Antibody Fv design against holo-[acyl-carrier-protein] synthase

The target was holo-[acyl-carrier-protein] synthase from Eubacteriales: MIAGIGMDMVEIHRVVKACERAAFLKKYFTEAERELIAVDLKRAADNFAVKEAVSKMFGTGFREISPIDIECLRDKLGKPYVNLYGKAAEYKRLLSIDEIYVTITNTRELSAAVAVGETKNEISYESRTDEGD

Starting Fv, with heavy (HC) and light (LC) chains each numbered sequentially: VH: DVQLQESGPSLVKPSQTLSLTCSVTGDSSFNPFWSWIRKFPGNRLEYMGFVMDKDFTEYNPSLKSRISITRDTSKNQYYLDLNSVTTEDTATYYCANYNLDYWGQGTLVTVSA VL: DIVLTQSPATLSVTPGNSVSLSCRASQSVDNVLHWYQQKSHESPRLLIKYADDRFSGIPSRFSGSGSGTDFTLSINSVETEDFGMYFCQQDDDEPATFGGGTKLEIK

Predicted starting complex, target first:
Amino acid sequence: MIAGIGMDMVEIHRVVKACERAAFLKKYFTEAERELIAVDLKRAADNFAVKEAVSKMFGTGFREISPIDIECLRDKLGKPYVNLYGKAAEYKRLLSIDEIYVTITNTRELSAAVAVGETKNEISYESRTDEGD
Amino acid sequence: DVQLQESGPSLVKPSQTLSLTCSVTGDSSFNPFWSWIRKFPGNRLEYMGFVMDKDFTEYNPSLKSRISITRDTSKNQYYLDLNSVTTEDTATYYCANYNLDYWGQGTLVTVSA
Amino acid sequence: DIVLTQSPATLSVTPGNSVSLSCRASQSVDNVLHWYQQKSHESPRLLIKYADDRFSGIPSRFSGSGSGTDFTLSINSVETEDFGMYFCQQDDDEPATFGGGTKLEIK
Repeated sequence: MIAGIGMDMVEIHRVVKACERAAFLKKYFTEAERELIAVDLKRAADNFAVKEAVSKMFGTGFREISPIDIECLRDKLGKPYVNLYGKAAEYKRLLSIDEIYVTITNTRELSAAVAVGETKNEISYESRTDEGD
Repeated sequence: DVQLQESGPSLVKPSQTLSLTCSVTGDSSFNPFWSWIRKFPGNRLEYMGFVMDKDFTEYNPSLKSRISITRDTSKNQYYLDLNSVTTEDTATYYCANYNLDYWGQGTLVTVSA
Repeated sequence: DIVLTQSPATLSVTPGNSVSLSCRASQSVDNVLHWYQQKSHESPRLLIKYADDRFSGIPSRFSGSGSGTDFTLSINSVETEDFGMYFCQQDDDEPATFGGGTKLEIK
């Protein structure tokens, strides 16, 4: 069942501009994320939108969770996924969230992301769409 | 084409709160990122902090107990509140973009009895 | 906090001559060191970012060099509009910090 949902939008230009400060990249993005950003600066805006969407899915915003604790990467098909660390990992456990699904879309000017948290119940069953739900 | 203008009182008494406004024109950004910096007598500059979105702020640790940076995106305004000021807070206060590549004109604030 | 020490505090120069301004960091800041100019009654103006990358619109007579702890701003053939204060700023470690400045004045 769905345990939470969050959405956010960021202006690509502002996040790309912020990346000109080394401190911004070092503080808010993991090394693996910075490798993605080095290939395409727009991925910084995409990933920041994901970090905000996940924080809203938890209901905490960034008052309790640091953006670096929400790592957004891409799988073999280019699909975004998240790894959680620190306080973000603690909230995932405290809220009994088993899986987190994220998606990203862009306009020329905006990056938008949605995050959905799923909790499995004890009366769950398999279906042909149960790969991460 | 972006213009930054600081405004607020030029004189504040010790123990009061210093409150300044940065008014921004020529920027239609949905979620702009802004900083506050001050320059003391004797030309020492101090980075005070920034605001990036509604609730995402970071402050210089030396000011963390006294400082608040907030925004009103409907007015394109950013605010600095510095509590419990002393004469050592006398400085010229600047707002600037997060990247510090363009700055307001600055406003001198004197803290004295 | 990372302390940035600028030297000399004041540098007197005749227009047309070249000068070098020094900034030394208390620990390595890699190349994350920026230079600003501030003229009387004006706001700071970014000149050089990342030790040697001249900002848009800055004349080619300004150049930067260095890494780690030792940085230099060079001004070839100083013009009358170049007189004022020069600050270095590091952004490698929090909080961001500035040097004490070098005043460039007419000899």

All structures and binding outcomes here came from computational prediction, and none was measured experimentally.

Round 1. HC Y98N, in CDR-H3, left predicted affinity about level with the starting design. The tyrosine had rested against target A18, R21 and F24, whereas asparagine only grazed K17 and R21. New backbone hydrogen bonds from CDR-H1 to target H13 and R14 may have compensated. The starting Fv remained the working design.

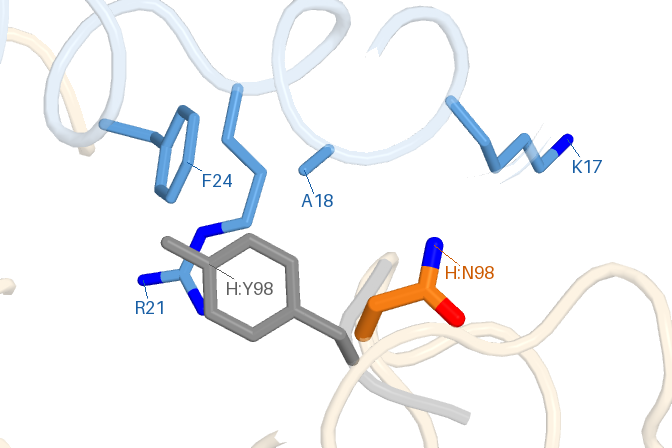
HC Y98N near target K17, A18, R21 and F24, with the old side chain gray, the new one orange and target residues blue. Here and below, any dashes link polar atoms that lie close in one sampled model; the discussion ignores those that don't recur across predictions.

Round 2. With HC F33E + Y98F + D101Y, predicted affinity fell sharply. F33, in CDR-H1, had packed against target R14, V15 and A18, Y98 had lain beside R21, and D101 had formed a salt bridge with K17. The variant could not be placed reliably, so its contacts offered no explanation. It was dropped.

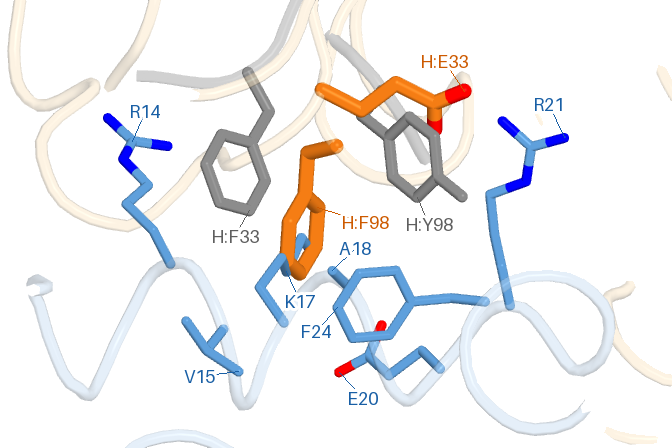
HC Y98F and F33E, laid onto the earlier pose, near target R14, V15, A18, R21 and F24.

Round 3. HC F56L + E58D, both in CDR-H2, was predicted to bind better. Leucine kept phenylalanine's contacts with target Y28, F48, F62 and P67, suggesting that this hydrophobic patch did not require an aromatic partner. Aspartate preserved the salt bridge to target K27 but lost a hydrogen bond to Y28. HC S29 also reached target H13, though the source of the gain was unclear. Both replacements entered the working design.

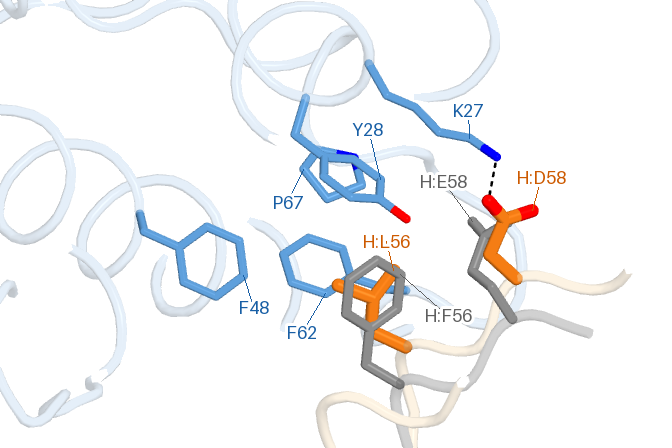
HC F56L and E58D with target K27, Y28, F48, F62 and P67.

Round 4. The predicted effect of HC F50Y + M52K, also in CDR-H2, was negative. Y50 added a hydrogen bond to its packing on target Y28. Methionine had touched target F24, while lysine lay against F48 and paired with E52. The cost of partly burying polar groups, or the loss of CDR-H1 contacts with target H13 and K17, may have outweighed the new bonds. Neither replacement was kept.

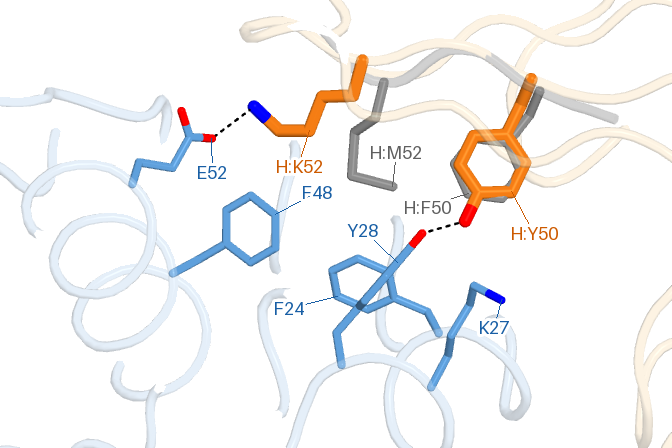
HC M52K and F50Y with target F24, Y28, F48 and E52.

Round 5. Predicted affinity rose with HC F30N + P32D + M52Y. In CDR-H1, F30 had only brushed the target and N30 made no lasting contact. P32 had leaned on target K17, whereas D32 formed a salt bridge with R14. HC Y52 traded methionine's contact with target F24 for packing on F48 and E52, plus a hydrogen bond to E52. A neutral ring with a hydroxyl plausibly suited this mixed surface, although the replacements were not tested separately. All three were carried forward.

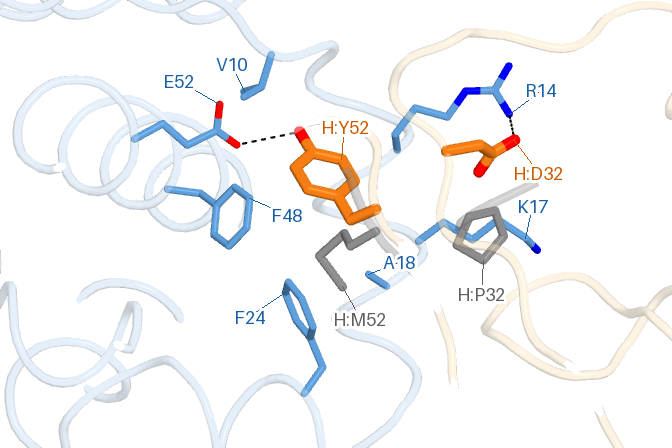
HC M52Y and P32D with target R14, K17, F24, F48 and E52.

Round 6. HC Y98M + N99R + D101A, all in CDR-H3, was predicted to bind much worse. Of the tyrosine's partners, methionine kept only target R21. Arginine paired with target E20 but gave up asparagine's hydrogen bond to the K17 backbone, and alanine removed the salt bridge to K17. The pose shifted and HC D32 lost its bridge to target R14, suggesting that this loop had helped position the Fv. The working design stayed as it was.

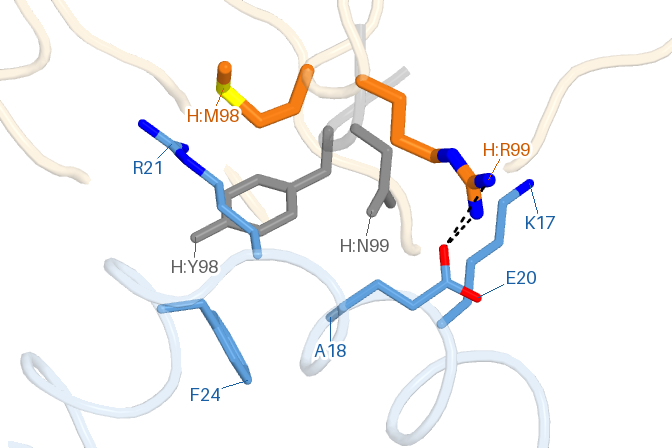
HC Y98M and N99R with target K17, A18, E20, R21 and F24.

Round 7. HC D32E + HC N99W + LC E94W lowered predicted affinity greatly. Despite keeping its charge, the longer E32 lost the salt bridge to target R14. W99 lay against target K17 and E20 without the backbone hydrogen bond, and W94, in CDR-L3, touched K27 but could not pair with its charge. The added bulk apparently did not repay these polar losses, and the variant was discarded.

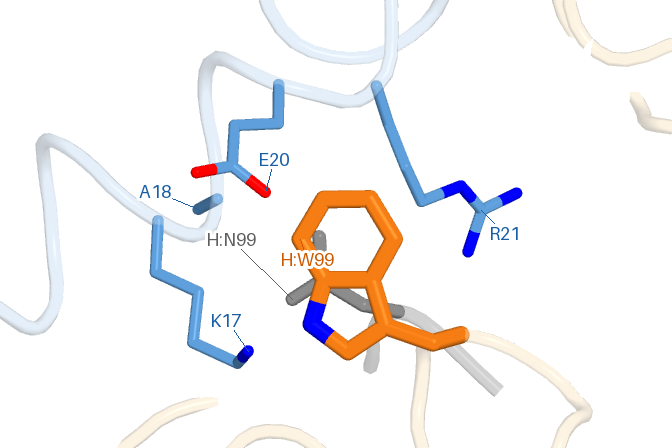
HC N99W with target K17, A18, E20 and R21.

Round 8. Predicted affinity barely moved with LC D92Q, in CDR-L3. Aspartate had made a salt bridge and a backbone hydrogen bond with target K26, while glutamine only skimmed A22 and K26. That pairing seemed to contribute little, perhaps because water competed for it. The working design kept D92.

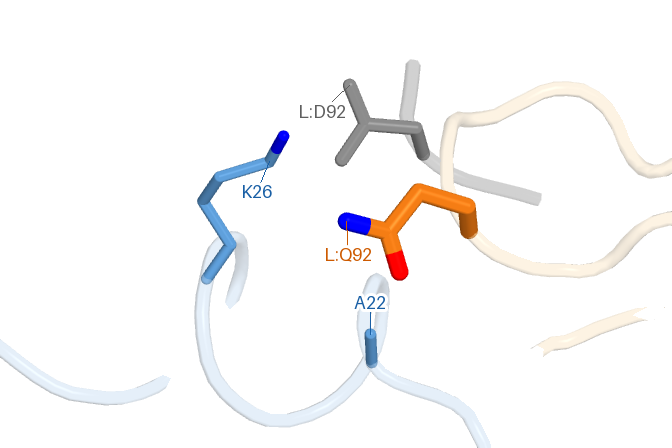
LC D92Q with target A22 and K26.

Round 9. HC D58S had an essentially neutral predicted effect. Serine replaced the salt bridge to target K27 with a hydrogen bond, and LC D91 gained a backbone hydrogen bond to target A23. A small polar group appeared sufficient here, possibly because LC E94 also paired with K27. D58 was retained.

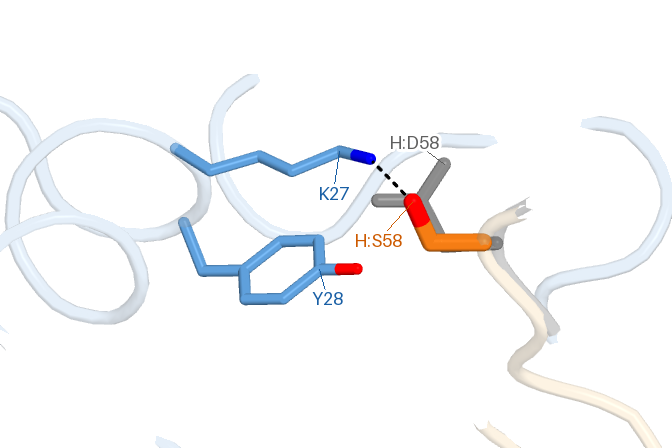
HC D58S with target K27 and Y28.

Round 10. For HC L56V + N99D, predicted affinity fell steeply. Leucine had covered target Y28, F62 and P67, whereas the shorter valine touched F48 and F62. D99 swapped the backbone hydrogen bond for a salt bridge to target K17, but sat near the like charge of E20, and HC D101 lost its own bridge to K17. Poorer packing, charge repulsion or both could have been responsible. Neither replacement was adopted.

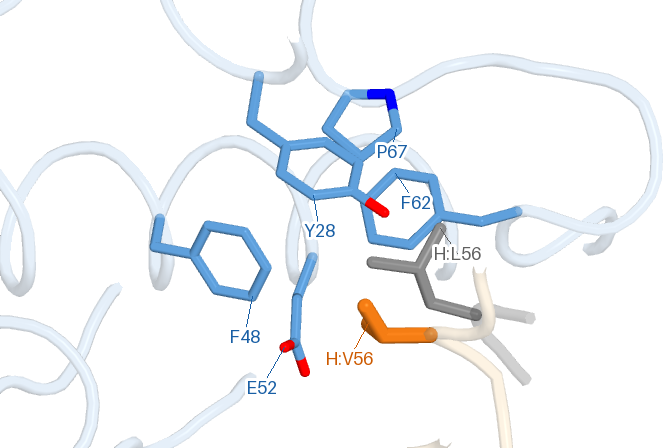
HC L56V with target Y28, F48, F62 and P67.

Round 11. HC F33Q alone was predicted to bind far worse. In the working design, the ring sat against target A18, F24 and F48. Glutamine instead hydrogen-bonded to the target R14 backbone, the pose moved, and HC D32 switched from R14 to K17. This pointed to F33 as a hydrophobic anchor, and it stayed.

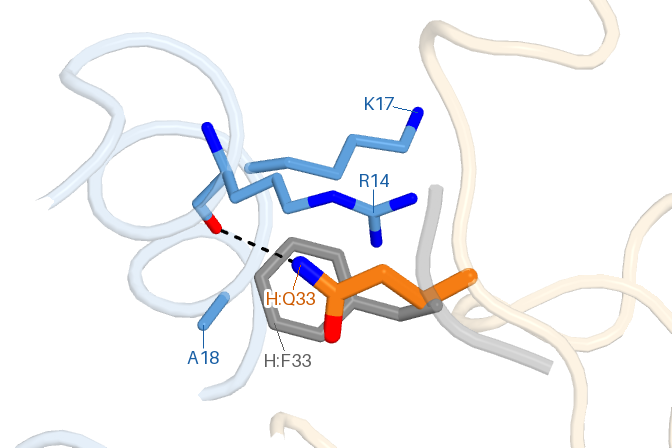
HC F33Q near target R14, K17 and A18, with the old binder laid onto the new pose.

Round 12. The predicted effect of HC D55Y + N99Q was strongly negative. In CDR-H2, tyrosine exchanged a salt bridge with target R63 for packing and a hydrogen bond. Glutamine reproduced asparagine's contacts with target K17. Elsewhere, HC F33 lost touch with target F48 and HC D101 came near the like-charged E20. These modest changes did not clearly explain so large a drop. The pair was set aside.

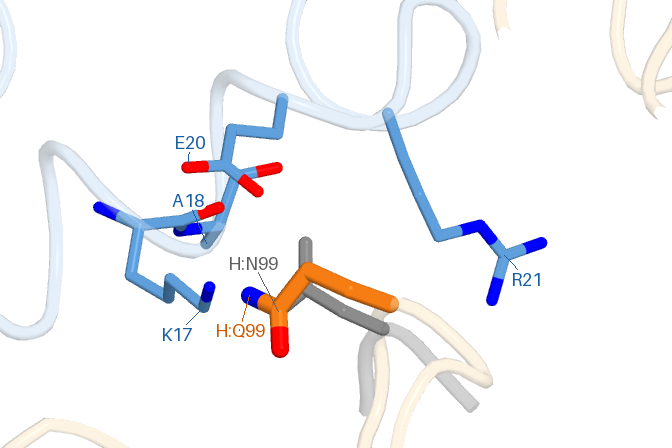
HC N99Q with target K17, A18, E20 and R21.

Round 13. LC A96L, in CDR-L3, raised predicted affinity. Both side chains made only marginal contact with target R21, and the contacts did not account for the gain. Indeed, HC Y47 lost its hydrogen bond to R21 and LC K49 its salt bridge to target E20. Leucine may have filled space between the two antibody chains, but that is conjecture. It joined the working design.

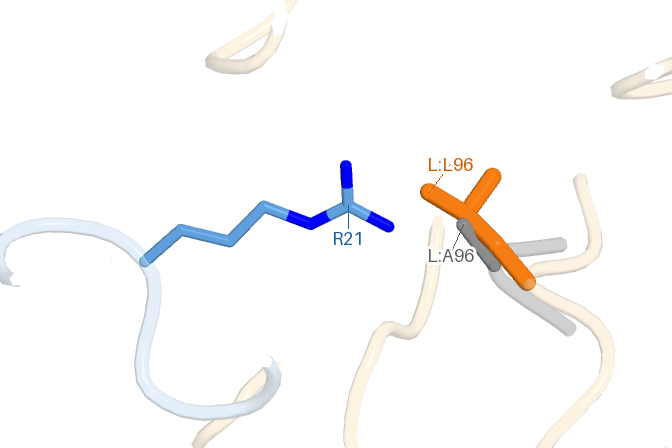
LC A96L with target R21.

Round 14. HC S29Y + LC D91L was predicted to bind worse. Serine and tyrosine alike scarcely reached target R14 from CDR-H1. In CDR-L3, leucine still packed on target R21 and made backbone hydrogen bonds with A22 and A23, but the salt bridge to R21 was gone. Leaving that arginine without its acidic partner was a plausible cause, though not an isolated one. The working design was unchanged.

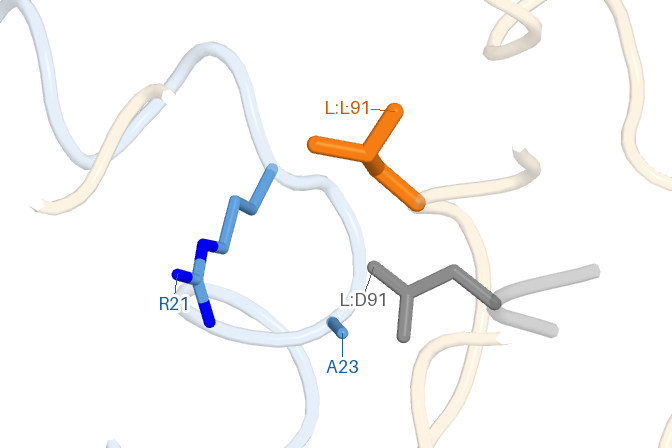
LC D91L with target R21 and A23.

Round 15. Predicted affinity fell heavily with HC F33A + D58Q + N99Q. Alanine gave up the ring's packing on target A18 and F24, Q58 touched K27 without a salt bridge, and Q99 left the K17 backbone for E20. The pose shifted and HC D32 parted from target R14. This resembled round 11 and fitted an anchoring role for F33, although the other replacements may have contributed. None was kept.

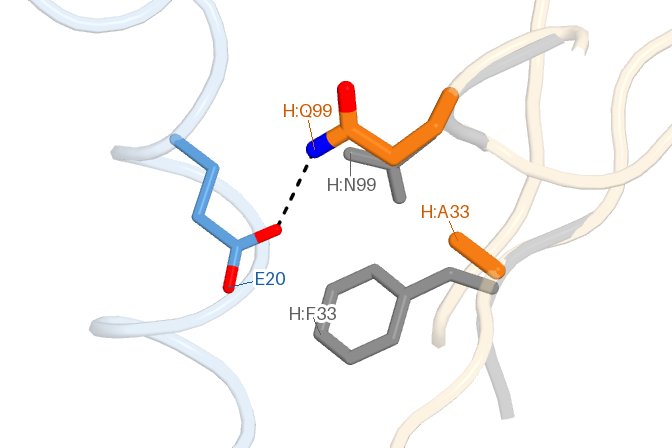
HC N99Q and F33A with target E20, with the old binder laid onto the new pose.

The best design came from round 13 and carried HC F30N + P32D + M52Y + F56L + E58D and LC A96L. It was predicted to bind far better than the start, with a confidently modelled interface.

Final sequence: VH: DVQLQESGPSLVKPSQTLSLTCSVTGDSSNNDFWSWIRKFPGNRLEYMGFVYDKDLTDYNPSLKSRISITRDTSKNQYYLDLNSVTTEDTATYYCANYNLDYWGQGTLVTVSA VL: DIVLTQSPATLSVTPGNSVSLSCRASQSVDNVLHWYQQKSHESPRLLIKYADDRFSGIPSRFSGSGSGTDFTLSINSVETEDFGMYFCQQDDDEPLTFGGGTKLEIK

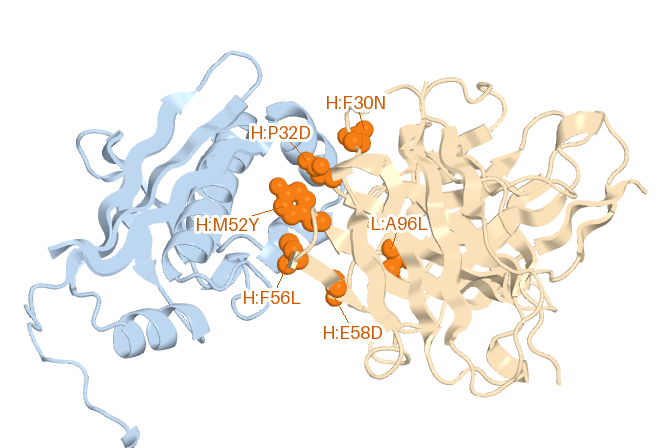
The final complex, with the target pale blue, the binder pale orange and side chains that differ from the start as orange spheres.

The predictions favored a hydrophobic center bordered by acidic side chains. The center comprised phenylalanine at HC 33 against target A18 and F24, leucine at HC 56 against Y28, F62 and P67, and tyrosine at HC 52 against F48 and E52. Around it, aspartates at HC 32, HC 101 and LC 91 met target R14, K17 and R21, respectively, and LC E94 met K27. Most of these preferences were inferred from combined replacements, while leucine at LC 96 helped on its own. HC 58, HC 98 and LC 92 each tolerated a neutral polar residue.

The clearest thing to avoid was trading the HC F33 ring for a polar or small side chain. The predictions also favored keeping HC N99 on the target K17 backbone, since every variant that changed it fared much worse, though always alongside other replacements. A new hydrogen bond or salt bridge was not in itself enough to raise predicted affinity.